The starting design was an antibody Fv that sat on the growth inhibitor PemK, from Alphaproteobacteria, using loops of both chains. All structures and outcomes described here were predicted by computation, not measured.

Target sequence: MLYYPRPGEILICRYDEVVIEPEMRKARPALVVGPRLRRRGRLVTIVPLSTTDPEPPKAYHCRIALAEPLPLPFDSPVMWAKCDLVSSVSLDRLDRFKLPRRRGDQGRQWATGRVEPAQLRDVRAAILCGLGLDSLTKWL

Starting design: VH: QVQLQQWGAGLLKPSETLSLTCAVYGGSISGYIWSWIRQPPGKGLEWIGEIYEKRYRRYNPSLKSRVTMSVDTSKNQFSLKVSSVTAADTAVYFCARLARGGNFPAVWGKGTTVTVSS VL: QSVLTQPPSASGTPGQRVSISCSGSSSNIGLNSVWWYQQLPGTAPKLLIFYNDERPSGVPDRFSGSKSGTSASLAISGLRSEDEADYYCAAQDRSLGLTVFGTGTKVTVL

This is the structural model for those sequences.
């Protein structure tokens, strides 16, 4: 990553290497949920996004609707934040999404996703539930 | 700007299939999530389901076995079918478009009254 | 079937403030944002409030929303005769994975 992503940004996260089931096993969209912390170095706090509906949904699952779907193959308008899988990852695992090369002169383009502030708040409530801190969601 | 016009049969006998259509004017059906919501007489609103193009559908679990939604992009329309109707399916049925980037219906049709006789 | 509970009616005279409560649970209002709809007689519901307290363009600022714990409230200040309508709250419910709506409140302007 050429910059430090902000809370509410969606980036592609590589979960390859040293992965043990049921951890995430491959590149997945990830929502940044934590701010840059001083003296923390190159770590970013994220939750993974999935197009698979939970059956049944739990308090630590949060539905996200995107104004702009992410690029293929992640082009669902609805994704689920799996907030029980909140983690800190190296900034080096994160990239922007690669857009198709456009006809007519422009170089390769890159995109990030973004959720609305109110959706980020709902994701943070789901993180608290995943940590067993349900009673704190009323303060969000 | 965007307007939803809906139609379908308003009187049904028990066990028949309810079929409603919603046409989209002043905008495209592509790129938005569309929903059906119903309101039984004198009662509150009930979410039936939602659809996005050909690749995403989600239905209320209490109705899932009887509900089918579809999209016809060439006609700029989407539809609802509810099989094996009973008197409990009597309601005003609304089509709706969700807000872009939001989880809530923002633009609604005027409704279609459906009555299931005894 | 899970629903959000509202008083069946509320009333006021022109210029007064009317408040409508919406009572839910930890699985819906406690964890998720609340929306409000206005339904004038014989018409489609219209979005009035989203994300607890935000107004769409064209909705006057005399409509305001709030949320506390597992409850939400819609307030109408400066009540006008055109505000006579049914009002519904709504939220996602995480245990059901779908939108639940309030039972509705009929506001009468006296």
């Amino acid at each position: 990553m050429l910059y430090y992503p902000r809370p509410g940004e969606i980036l592609i996260c590589r979960y390859d290497e040293v992965v043990i089931e049921p951890e995430m096993r491959k590149a997945r969209p990830a929502l940044v949920v934590g701010p840059r912390l001083r003296r923390r170095g190159r770590l970013v706090t994220i939750v993974p996004l999935s197009t698979t509906d939970p059956e049944p949904p739990k308090a630590y699952h949060c539905r996200i609707a995107l104004a702009e779907p992410l690029p293929l193959p992640f082009d669902s308008p609805v994704m689920w934040a799996k907030c029980d899988l909140v983690s800190s990852v190296s900034l080096d695992r994160l990239d922007r999404f690669k857009l198709p090369r456009r006809r007519g002169d422009q170089g390769r383009q890159w995109a990030t996703g973004r959720v609305e502030p109110a959706q980020l708040r709902d994701v943070r409530a789901a993180i608290l539930c995943g940590l067993g801190l349900d009673s704190l969601t009323k303060w969000l | 700007q965007v307007q939803l016009q809906q139609w379908g049969a308003g009187l049904l006998k028990p066990s028949e299939t309810l079929s409603l259509t919603c046409a989209v004017y002043g905008g495209s059906i592509s790129g938005y999530i569309w929903s059906w919501i119903r309101q039984p007489p004198g009662k509150g609103l009930e979410w039936i389901g939602e659809i996005y193009e050909k690749r995403y559908r989600r239905y209320n679990p209490s109705l899932k076995s009887r509900v089918t939604m579809s999209v016809d992009t060439s006609k700029n329309q989407f539809s609802l079918k509810v099989s094996s109707v009973t008197a409990a399916d009597t309601a005003v049925y609304f089509c709706a478009r969700l807000a872009r980037g939001g989880n809530f219906p923002a633009v609604w049709g005027k409704g279609t009254t459906v009555t299931v006789s005894s | 079937q899970s629903v959000l509970t509202q008083p069946p009616s509320a009333s006021g005279t022109p210029g007064q403030r009317v408040s409508i409560s919406c009572s839910g649970s930890s699985s819906n209002i406690g964890l998720n944002s609340v929306w409000w709809y206005q339904q004038l007689p014989g018409t489609a519901p219209k979005l009035l409030i989203f994300y607890n307290d935000e107004r769409p363009s064209g909705v006057p600022d005399r409509f305001s929303g709030s949320k506390s714990g597992t409850s939400a409230s819609l307030a109408i200040s400066g009540l006008r005769s055109e505000d006579e309508a049914d009002y519904y709250c709504a939220a996602q419910d995480r245990s059901l994975g779908l939108t639940v709506f309030g039972t509705g409140t009929k506001v009468t302007v006296l």

Numbering is sequential along each chain. Antibody residues are marked heavy or light; unmarked residues belong to PemK. The heavy chain covered P77 and V78 and formed salt bridges with D53, R63, E68 and D75. The light chain lay against A59 and the helical stretch from A118 to C129. This design was the first baseline, meaning the best design so far.

## Trial 1: Two lysines

R became K at heavy positions 55 and 100. Heavy R55 had paired with D75, and heavy R100 with E68 and the A67 backbone. Predicted binding was essentially unchanged, and the baseline stayed. Heavy K55 kept its salt bridge, whereas heavy K100 only rested against A67, suggesting that the polar contacts there were dispensable.

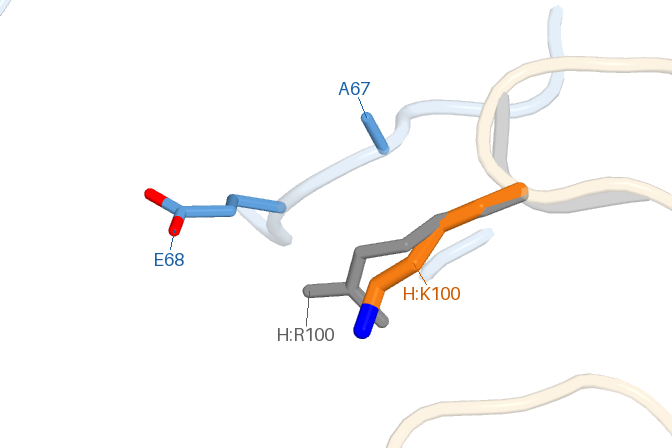
R to K at heavy position 100 beside A67 and E68, with the old side chain gray, the new one orange and the target blue. Throughout, dashed lines are the polar contacts of just the one model drawn; the text follows the consensus of the predictions, so the two can differ.

## Trial 2: Proline, glycine and arginine

The mutations were I to P at heavy position 33, R to G at heavy 55 and S to R at light 33. The old residues had, respectively, covered P77, paired with D75, and hydrogen-bonded to R121 and D122. The calculation strongly disfavored this set. No reliable pose emerged; possibly the new arginine crowded or repelled R121.

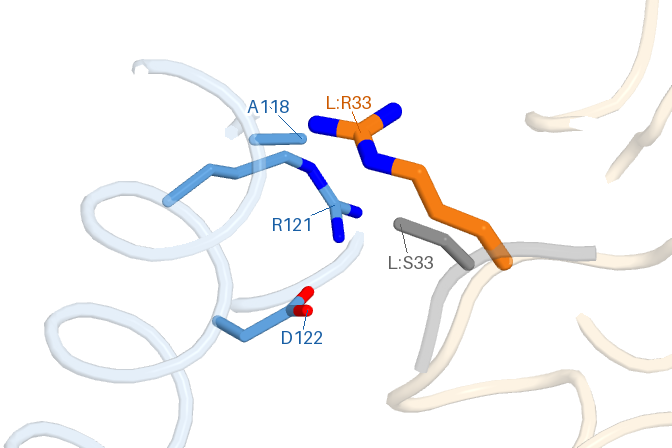
S to R at light position 33, near A118, R121 and D122.

## Trial 3: Two charges removed

R became N at heavy position 55, the partner of D75, and P at light position 94. Light R94 had hydrogen-bonded to the A59 and D122 backbones and lain against C62 and A126. The pair was predicted to diminish binding sharply. The antibody could not be placed confidently, perhaps because both chains had surrendered polar contacts.

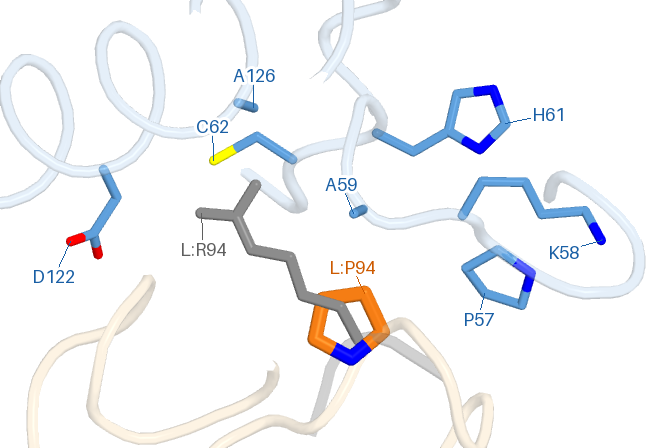
R to P at light position 94, near A59, C62 and D122.

## Trial 4: Leucine and two histidines

Y to L at heavy position 52, which had touched P77, accompanied R to H at both heavy 55 and light 94, the same two arginines. Expected binding fell far below the baseline. The pose was uncertain, but histidine, shorter and mostly neutral, may have replaced arginine poorly.

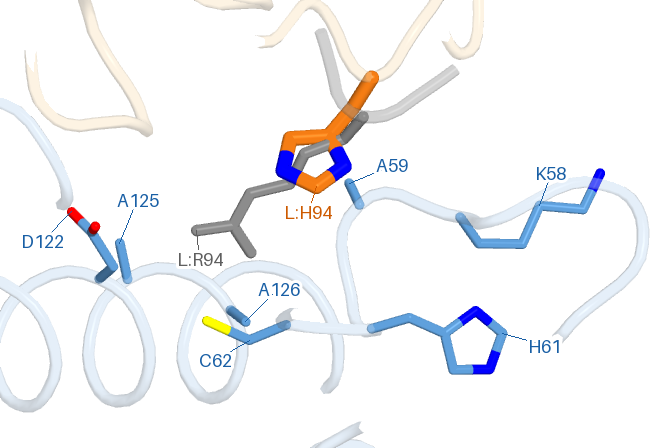
R to H at light position 94, near A59, D122 and A126.

## Trial 5: Leucine, aspartate and asparagine

This trial combined I to L at heavy position 33, Y to D at light 51 and R to N at light 94. Their former partners included P77, A118 and A59, respectively. The calculation favored the combination, which became the baseline.

Heavy L33 reached V78, while heavy Y52 gained P69 and heavy R58 gained W80, though near the like-charged R63. Light N94 held only A59, keeping the backbone hydrogen bond, and light D51 grazed A118. Better heavy-chain packing may have outweighed the lost light-chain contacts, but no mutation was isolated.

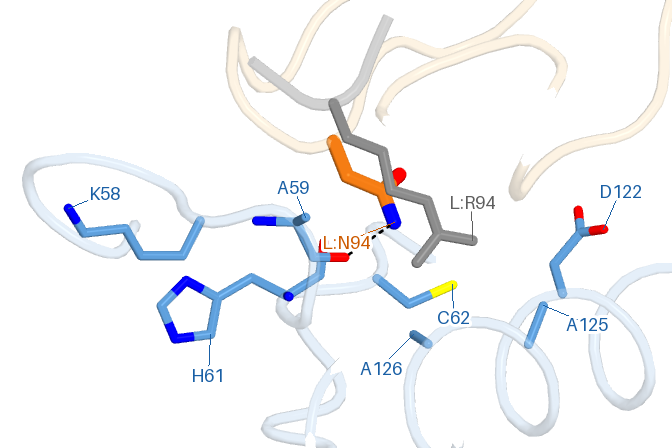
R to N at light position 94, near A59, C62 and D122.

## Trial 6: Leucine, tyrosine and glutamine

Y became L at heavy position 56, Q became Y at light 92, and N became Q at light 94. The tyrosine had covered P77 and V78; the amides had hydrogen-bonded to R63 and A59, respectively. These mutations were predicted to diminish binding greatly. Without a dependable pose, crowding by the larger light-chain residues remained a guess.

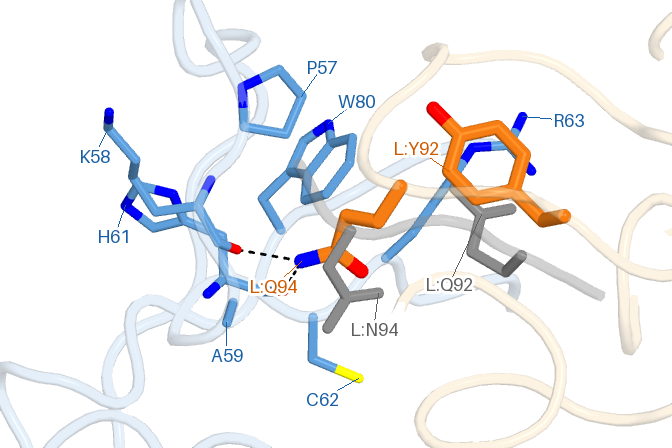
N to Q at light position 94 and Q to Y at light 92, near A59, R63 and W80.

## Trial 7: Two glycines and a tyrosine

R to G at heavy position 100 joined N to Y at light 94 and S to G at light 95. The arginine had engaged A67 and E68, the asparagine had held A59, and the serine had brushed P57 through A59. The variant was heavily disfavored by the calculation. Its placement was unreliable; the glycines may have loosened both loops.

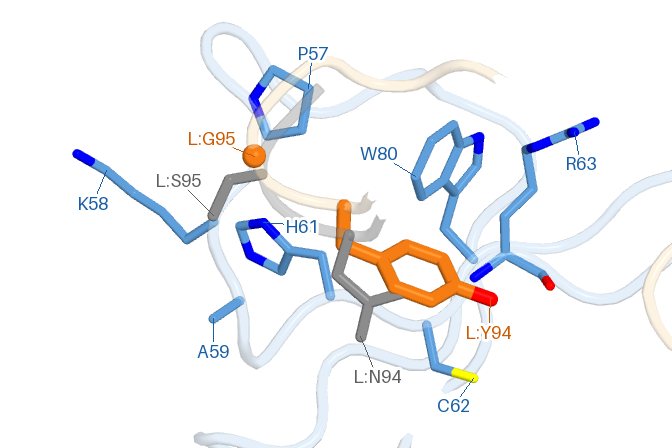
N to Y at light position 94 and S to G at light 95, laid onto the earlier pose near P57, K58 and A59.

## Trial 8: Lysines in the third heavy loop

The mutations were R to K at heavy position 100, partner of A67 and E68, and G to K at heavy 102, which had skimmed A65 and Q119. Together they were predicted to boost binding, and both were carried forward.

Heavy K100 kept only its packing against A67, heavy K102 lightly touched A65, E116 and A118, and light L31 regained T137. Since heavy K100 had appeared in the neutral first trial, heavy K102 seemed the likelier contributor, perhaps through attraction to E116.

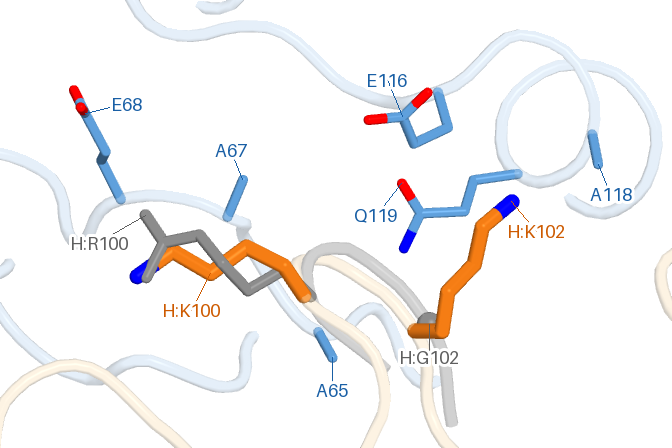
R to K at heavy position 100 and G to K at heavy 102, near A67, E68 and E116.

## Trial 9: Proline to phenylalanine

P became F at heavy position 105, which had no consistent contact with PemK. Favored by the calculation, this mutation entered the baseline. Heavy F105 made no lasting contact either, but heavy K100 now paired with E68, heavy N103 gained a hydrogen bond to R63, and light S33 gained one to D122. Other contacts with Q119, T137 and R63 disappeared. The benefit was probably indirect, through loop shape.

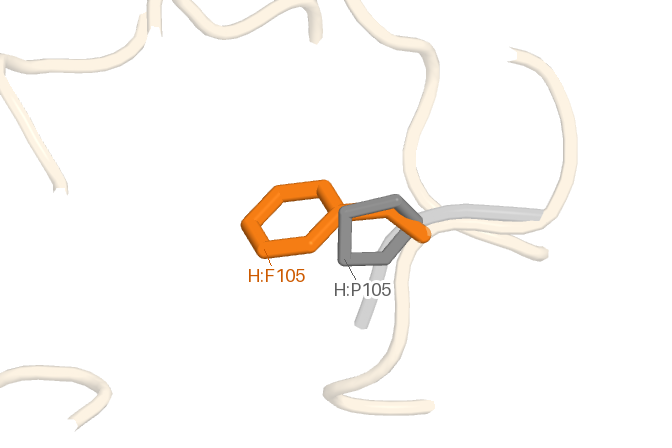
P to F at heavy position 105, with no target residue close enough to draw.

## Trial 10: Histidine, phenylalanine and arginine

R became H at heavy position 58, N became F at heavy 103, and N returned to R at light 94. Heavy R58 had engaged D53 and W80, heavy N103 had held R63, and light N94 had held A59. The set was predicted to diminish binding. Heavy F103 packed broadly and light R94 recovered its original contacts, but the D53 salt bridge and R63 hydrogen bond vanished. Added packing apparently did not repay those losses.

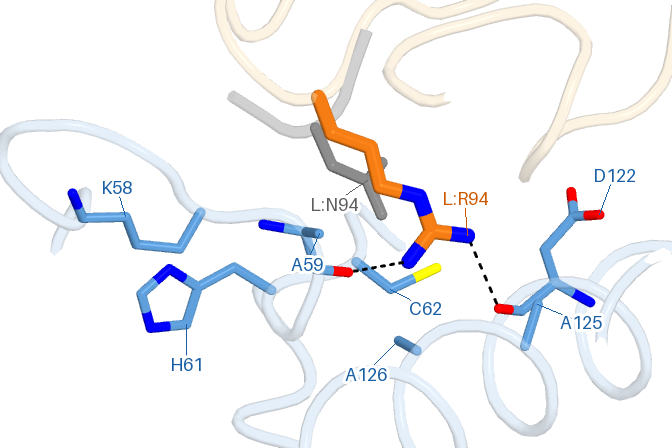
N to R at light position 94, near A59, C62, D122 and A126.

## Trial 11: Two arginines and an isoleucine

K to R at heavy position 100 and N to R at light 94 came with L to I at light 31. The lysine had contacted A67 and E68, the asparagine A59, and the leucine A59, A125 and C129. The calculation disfavored this by a wide margin. Both arginines regained their starting contacts, but light I31 packed only against T137, and heavy R58 left W80. Isoleucine, branched nearer the backbone, may have fitted the leucine's site poorly.

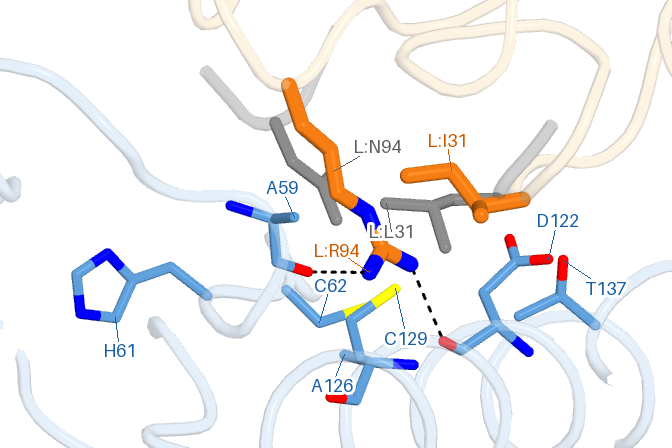
N to R at light position 94 and L to I at light 31, near A59, C129 and T137.

## Trial 12: Facing the helix

S became E at light position 33, which had hydrogen-bonded to R121 and D122, and D became Y at light 51, against A118. Predicted binding held about level, so the baseline remained. Light Y51 still touched A118, while light E33 lost the hydrogen bonds and sat near the like-charged D122. New backbone bonds from heavy G101 to Q119 and light L31 to R121 may have compensated.

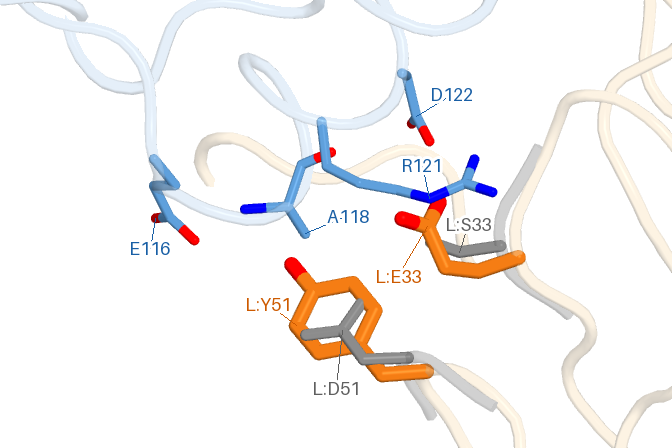
S to E at light position 33 and D to Y at light 51, near A118, R121 and D122.

## Trial 13: Serine to asparagine

S became N at light position 95, which had only brushed P57, K58 and A59. The calculation was largely indifferent, and the mutation was not kept. Light N95 hydrogen-bonded to the A59 backbone, perhaps merely replacing a bond to water.

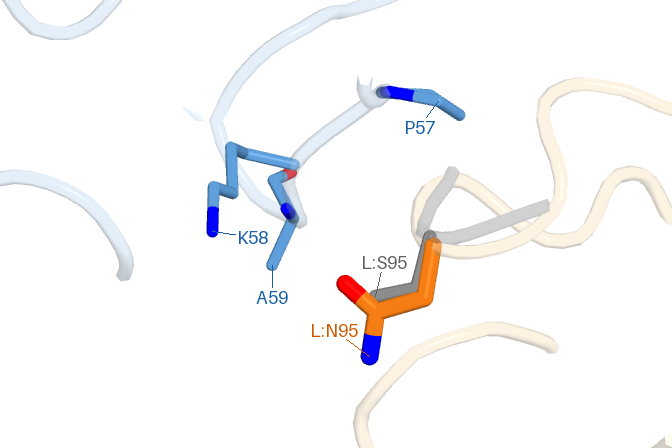
S to N at light position 95, near P57, K58 and A59.

## Trial 14: Tyrosine and valine

N to Y at light position 32 and S to V at light 95 replaced residues that had grazed D122 and the loop around K58, respectively. The pair was predicted to diminish binding. Light Y32 met C62, D122 and the R63 backbone, but light V95 had no stable partner, heavy R58 lost W80 and heavy K102 lost E116. The bulky ring may have shifted the antibody.

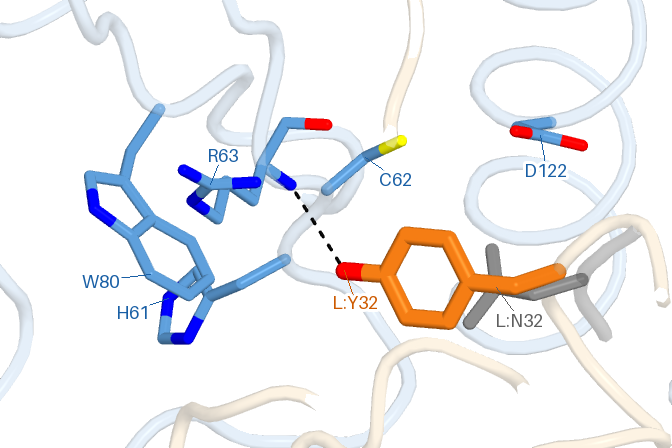
N to Y at light position 32, near C62, R63 and D122.

## What the predictions favored

The best design came from trial 9 and was predicted to bind far better than the start, with a confidently modelled interface. It carried heavy L33, K100, K102 and F105, and light D51 and N94.

Final design: VH: QVQLQQWGAGLLKPSETLSLTCAVYGGSISGYLWSWIRQPPGKGLEWIGEIYEKRYRRYNPSLKSRVTMSVDTSKNQFSLKVSSVTAADTAVYFCARLAKGKNFFAVWGKGTTVTVSS VL: QSVLTQPPSASGTPGQRVSISCSGSSSNIGLNSVWWYQQLPGTAPKLLIFDNDERPSGVPDRFSGSKSGTSASLAISGLRSEDEADYYCAAQDNSLGLTVFGTGTKVTVL

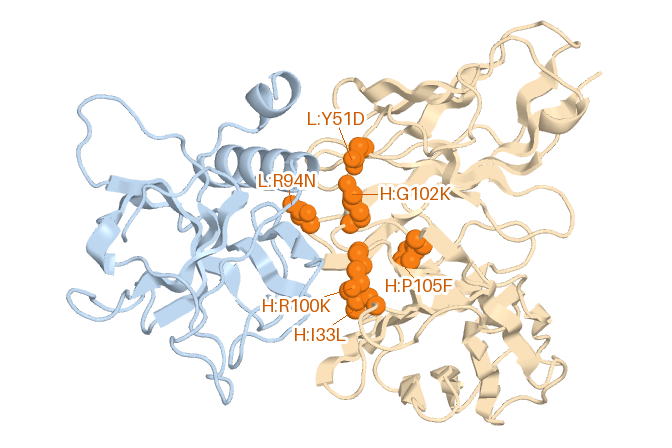
The final complex, with PemK pale blue, the antibody pale orange and the mutated side chains as orange spheres.

The predictions favored nonpolar cover for P77 and V78, supplied by heavy L33, Y52 and Y56. Complementary charges surrounded this patch: heavy E50 for R63, heavy R55 for D75, heavy R58 for D53, and heavy K100 and K102 toward E68 and E116. Leucine at light 31 fitted against A59, A125 and C129, while the small polar side chains of heavy N103, light N94 and light S33 supplied hydrogen bonds, the last apparently replaceable. The only gain traced to a single mutation came from heavy F105, away from direct contact.

The calculation disfavored combinations that removed positive charge at heavy 55, 58 or 100, replaced light N94 or L31, or put aromatic rings at heavy 103, light 32 or light 92. Because those mutations came in groups, each remained a caution rather than a rule. Extra contacts alone did not ensure better predicted binding.